A loop tryptophan, two places along the chain from a cysteine, marks the site addressed here on the MsrB domain of Drosophila melanogaster methionine-R-sulfoxide reductase B1. The binder is a 93-residue minibinder. All structures and binding outcomes are computed rather than measured.

Target sequence: KEELRKRLTPVQYQVTQEAGTERPFTGCYNKHYEKGVYQCIVCHQDLFSSETKYDSGCGWPAFNDVLDKGKVTLHRDASIPGGNILLLIAHPERIRTEVRCARCNAHMGHVFEDGPKPTRKRYCINSASIEFVNA

Starting binder: GEEEEFKILLKELFKEYKEETGIDPKKEEKKLIKLVKKAAKEKDNDKKIKILEEIKDNLIKLMNKFPDINSEYENDLFDLIVKYKRKLKEENQ

Initially, binder helix 4 runs across target Trp60, Cys58, Phe112 and Arg122. Helix 3 and the following loop meet target Thr21 and Arg23 to Phe25, while helix 1 reaches target Asn84, Leu87 and His91. Each round modifies the parent, the best design so far.

## Round 1

Basically, changing binder aspartate 79 to histidine pushes predicted binding sharply upward. In helix 4, the aspartate touches target Phe112 and forms a salt bridge with Arg122. Histidine keeps Phe112, hydrogen-bonds to Arg122 and adds Trp60 and Cys124, so fuller packing or the removal of charge beside hydrophobic residues may be responsible. Binder Lys56 also gains a hydrogen bond to the target Gly57 backbone. This design becomes the parent.

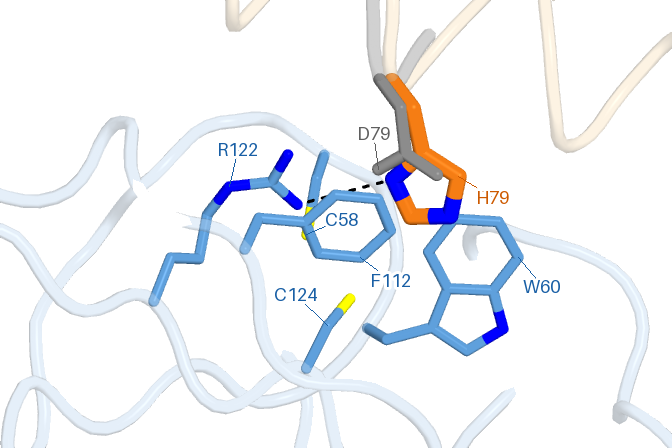
Binder aspartate 79 (gray) to histidine (orange), with target Cys58, Trp60, Phe112, Arg122 and Cys124 (blue). In every panel, a dashed line is a polar contact in that particular model; the text counts only contacts that most of the models share.

## Round 2

Binder isoleucine 60 to tryptophan with asparagine 70 to glutamate: a worse predicted binder. In helix 3, tryptophan rests on target Phe25 as isoleucine does. In the loop, glutamate hydrogen-bonds to target Gln14 but gives up asparagine's hold on Arg23 and the Thr21 backbone. That exchange may be costly, although neither change is tested alone. The parent stays.

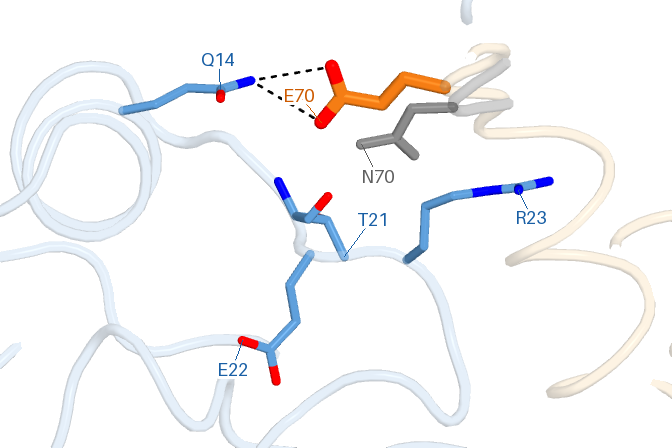
Binder asparagine 70 to glutamate, with target Gln14, Thr21 and Arg23.

## Round 3

Should binder arginine 86 be changed to lysine, recognition of the target is predicted to deteriorate. Both helix 4 residues touch target Asp114 and hydrogen-bond to its backbone, and lysine adds a bond to the Gly115 backbone. The contacts do not explain the decline, and arginine is retained.

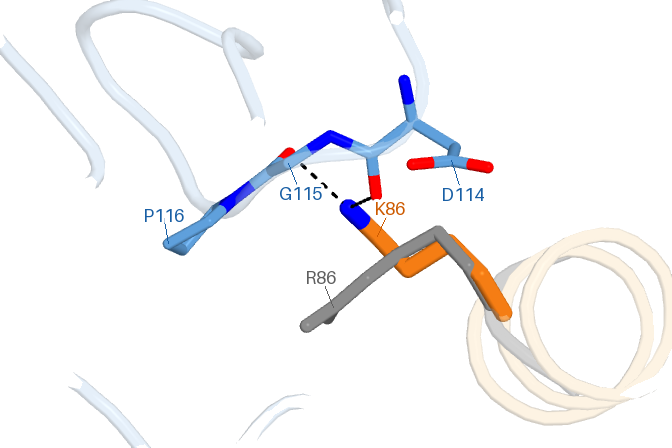
Binder arginine 86 to lysine, with target Asp114, Gly115 and Pro116.

## Round 4

Changing binder lysine 56 to leucine and valine 82 to phenylalanine pushes predicted binding steeply downward. In the parent, the helix 3 lysine meets target Phe25 and Gly57, and the helix 4 valine sits against Cys58 and Arg122. The variant cannot be placed reliably and is discarded. Leucine's inability to hydrogen-bond through its side chain, or crowding by phenylalanine, could be the cause.

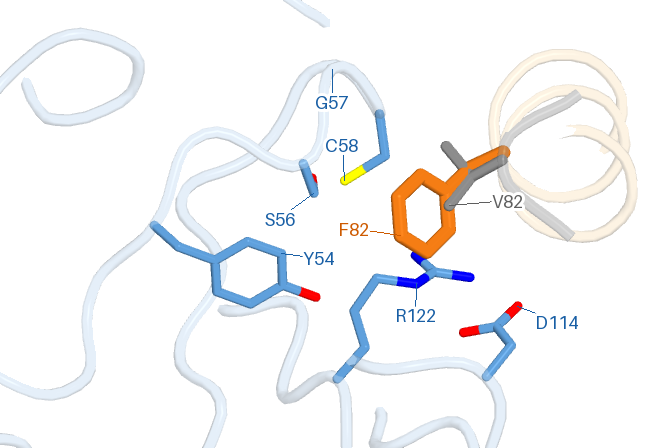
Binder valine 82 to phenylalanine, with target Gly57, Cys58 and Arg122.

## Round 5

Binder phenylalanine 66 to methionine: essentially no change in predicted binding. This loop position loses its backbone hydrogen bond with target Arg23, and binder Ile69 and Asn70 also let go. New contacts, including binder Asp68 against that arginine, may compensate. The parent stays.

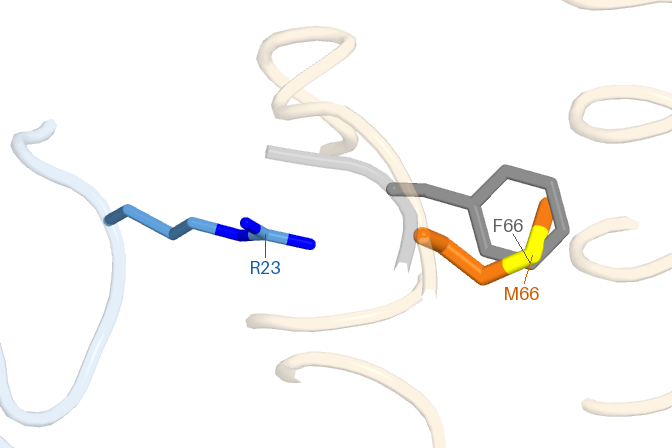
Binder phenylalanine 66 to methionine, with target Arg23.

## Round 6

Should binder glutamate 74 be changed to histidine, recognition is expected to continue about unaltered. The helix 4 glutamate forms a salt bridge with target Arg23, whereas histidine finds no lasting partner, suggesting that this bridge is dispensable. The change is not kept.

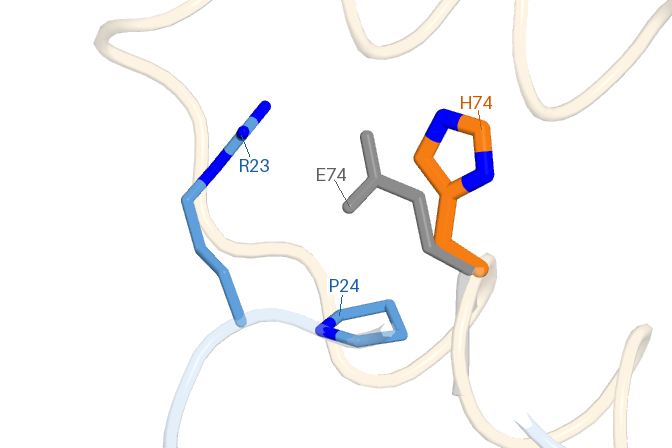
Binder glutamate 74 to histidine, with target Arg23 and Pro24.

## Round 7

Basically, changing binder leucine 9 to phenylalanine and lysine 56 to tyrosine leaves predicted binding where it is. In helix 1, phenylalanine settles against target Leu87 and Arg94, which leucine only grazes. Tyrosine preserves lysine's contact with target Phe25 and its bond to the Gly57 backbone. The extra packing brings no evident benefit, and the parent stays.

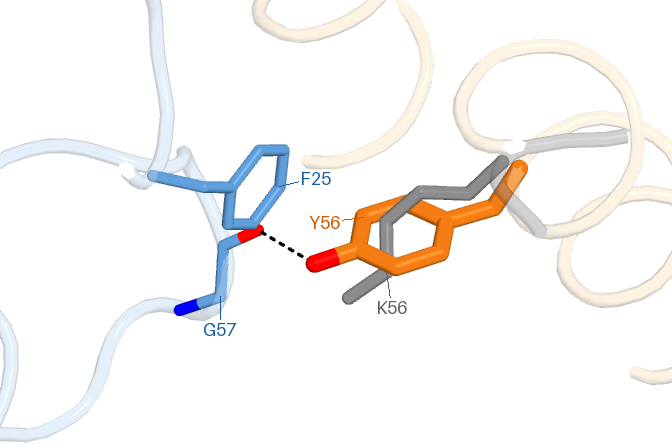
Binder lysine 56 to tyrosine, with target Phe25 and Gly57.

## Round 8

Binder histidine 79 to asparagine: about the same predicted binding. Asparagine loses target Trp60 and Cys124 but retains Phe112 and the hydrogen bond to Arg122. The advantage over aspartate therefore probably owes more to a neutral, hydrogen-bonding side chain than to ring packing. Histidine is retained.

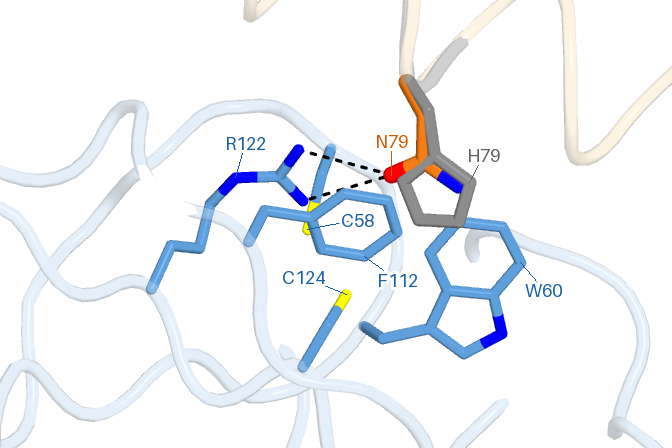
Binder histidine 79 to asparagine, with target Trp60, Phe112, Arg122 and Cys124.

## Round 9

Should binder histidine 79 be changed to tyrosine and arginine 86 to histidine, recognition is predicted to deteriorate severely. No dependable arrangement emerges, so the fate of the contacts around target Trp60 and Asp114 is unknown. Tyrosine may be too large for its recess, but the effects cannot be separated. Both changes are dropped.

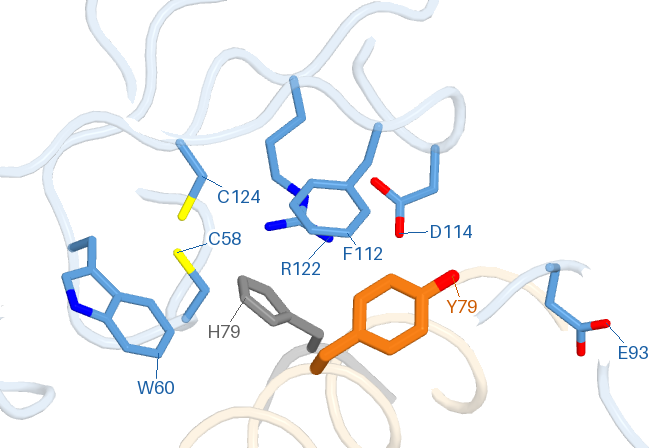
Binder histidine 79 to tyrosine, with target Trp60, Phe112, Arg122 and Cys124.

## Round 10

Changing binder asparagine 75 to histidine and arginine 86 to glutamine pushes predicted binding upward. The helix 4 asparagine touches only target Trp60, while histidine also reaches Thr21 and Pro24, its ring plausibly linking two target loops. Glutamine stays against target Asp114 without arginine's hydrogen bond. Both changes enter the parent.

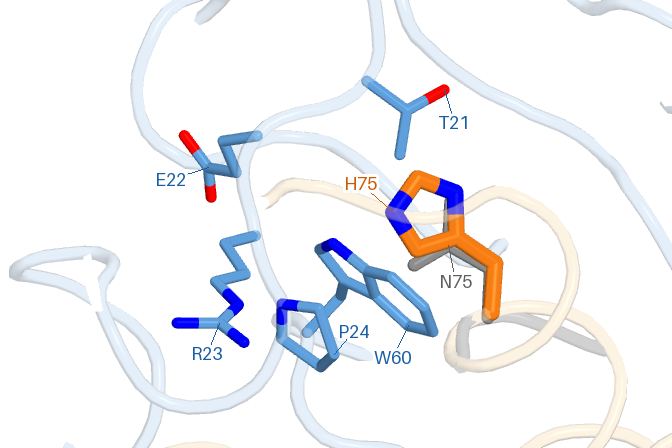
Binder asparagine 75 to histidine, with target Thr21, Pro24 and Trp60.

## Round 11

Binder histidine 75 to glutamine with histidine 79 to valine: a far worse predicted binder. Glutamine bonds to the target Thr21 backbone and keeps Trp60 but loses Pro24. Valine touches target Trp60 and Phe112 but forfeits Cys124 and the Arg122 hydrogen bond. Hydrophobic contact alone may be insufficient there, though either change could contribute. The parent stays.

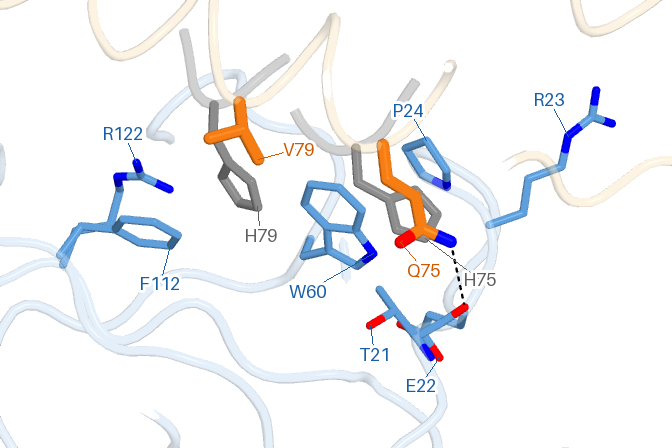
Binder histidine 75 to glutamine and histidine 79 to valine, with target Thr21, Pro24, Trp60, Phe112 and Arg122.

## Round 12

Should binder glutamine 86 be returned to arginine, recognition is expected to remain much the same. Arginine keeps target Asp114 and bonds to the Gly115 backbone, but lies near the like charge of Arg120. Since this variant differs from the round 1 design only at binder position 75, His75 probably accounts for the round 10 gain. Glutamine is retained.

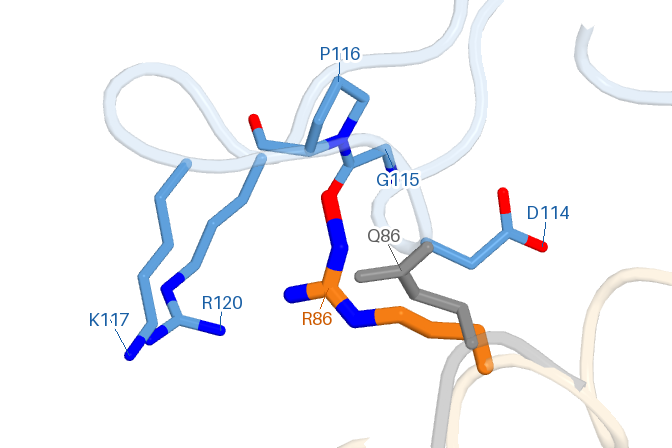
Binder glutamine 86 to arginine, with target Asp114, Gly115 and Arg120.

## Round 13

Basically, changing binder methionine 63 to aspartate and valine 82 to alanine pushes predicted binding upward. In helix 3, aspartate trades packing against target Arg23 and Pro24 for a salt bridge to Arg23, keeping the backbone hydrogen bond, while binder Glu74 loses its own bridge. Alanine retains target Cys58 and releases Arg122. Charge pairing, reduced crowding or both may help, and both changes enter the parent.

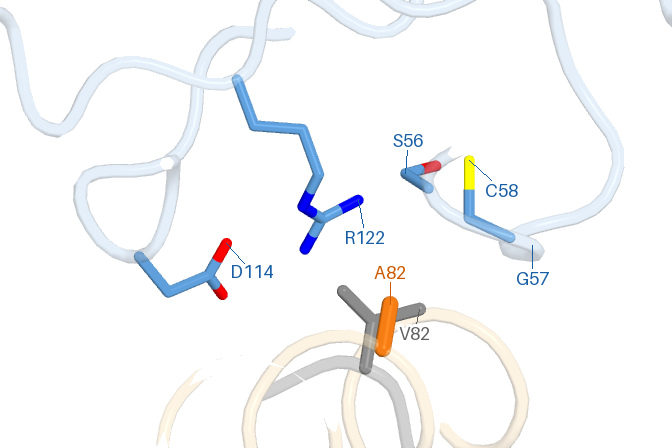
Binder valine 82 to alanine, with target Gly57, Cys58 and Arg122.

## Round 14

Binder histidine 75 to asparagine with histidine 79 to asparagine: a far worse predicted binder. Position 75 loses target Thr21 and Pro24, and position 79 loses Trp60 and Cys124. The same asparagine pair is tolerated in round 8, so the drop may reflect the loss of binder His75 or a greater reliance on both rings in this parent. Both histidines stay.

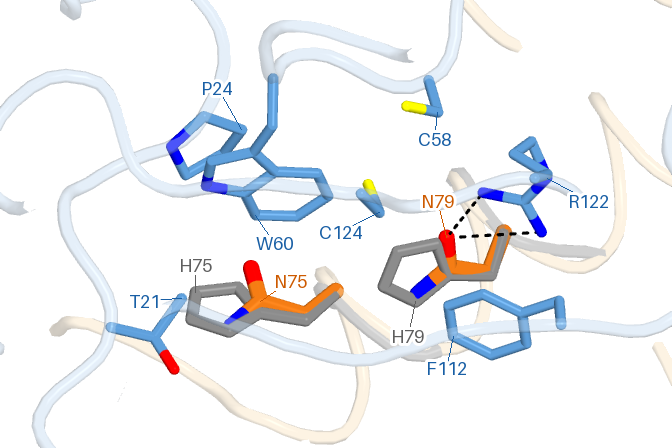
Binder histidines 75 and 79 to asparagine, with target Thr21, Pro24, Trp60 and Cys124.

## Round 15

Should binder aspartate 63 be changed to phenylalanine and glutamate 72 to glutamine, recognition is predicted to deteriorate slightly. Phenylalanine replaces the salt bridge to target Arg23 with packing against Arg23 and Pro24. In helix 4, glutamine replaces the bridge to target Arg96 with hydrogen bonds to Arg96 and the Ser79 backbone. These contacts seem nearly to offset the lost charge pairs, but the parent stays.

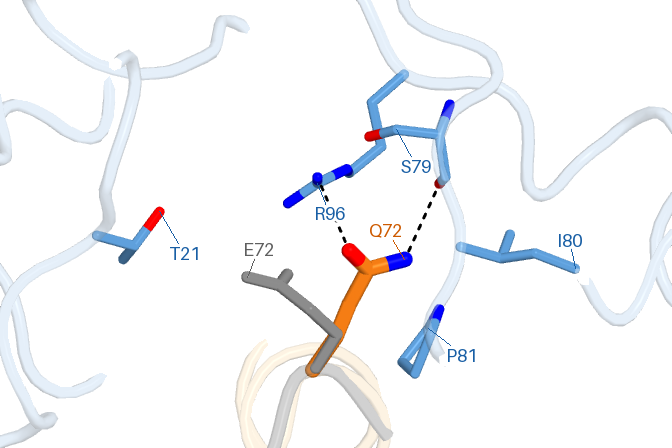
Binder glutamate 72 to glutamine, with target Ser79, Pro81 and Arg96.

## Round 16

Changing binder aspartate 63 to leucine and histidine 75 to asparagine pushes predicted binding downward. Leucine lies against target Arg23 and Pro24 without a salt bridge, and asparagine keeps only Trp60. Either loss could matter, and neither change is kept.

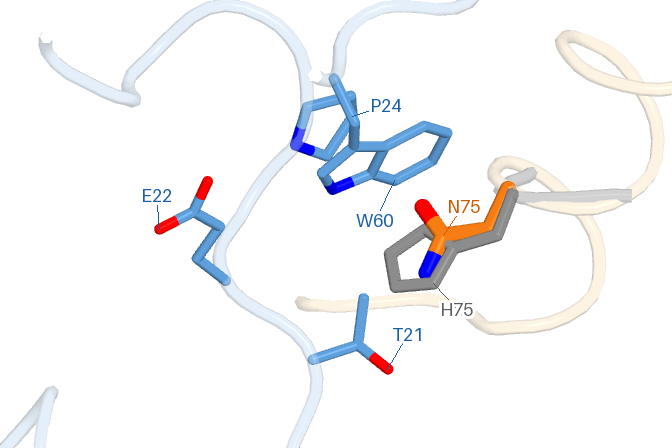
Binder histidine 75 to asparagine, with target Thr21, Pro24 and Trp60.

## Design preferences

The best design comes from round 13 and is predicted to bind far better than the start, with a confidently modelled interface. Its new residues are Asp63, His75, His79, Ala82 and Gln86.

Final binder: GEEEEFKILLKELFKEYKEETGIDPKKEEKKLIKLVKKAAKEKDNDKKIKILEEIKDNLIKLDNKFPDINSEYEHDLFHLIAKYKQKLKEENQ

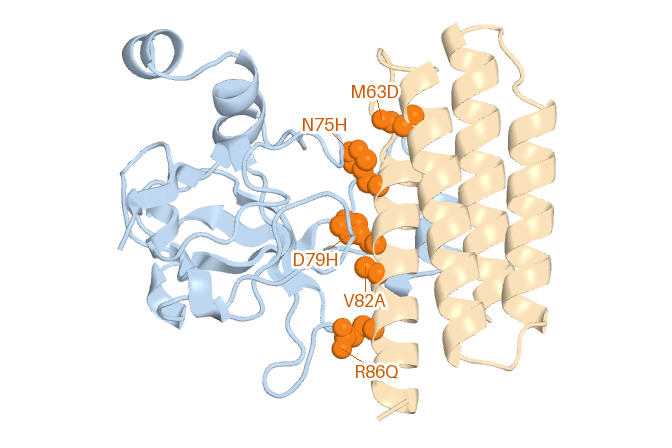
The final complex, with the target pale blue, the binder pale orange and side chains that differ from the start as orange spheres.

The predictions favor a binder anchored by helix 4 around target Trp60. Binder position 75 does best with histidine, which also reaches target Thr21 and Pro24. Position 79 suits a compact, neutral hydrogen-bonding partner for target Arg122, with histidine the safer choice and asparagine tolerated in one background. Aspartate at 63, facing target Arg23, and a small residue at 82, facing Cys58, are favored as a pair.

Around this core, the favored designs keep binder Asn70 beside target Thr21, binder Glu72 paired with target Arg96, and a hydrogen-bond donor at binder position 56. Position 86 accepts glutamine or arginine, while lysine fares worse. The predictions disfavor negative charge at 79 and replacing both histidines, and they suggest avoiding bulky aromatics at 79 or 82, although these are tested only alongside other changes.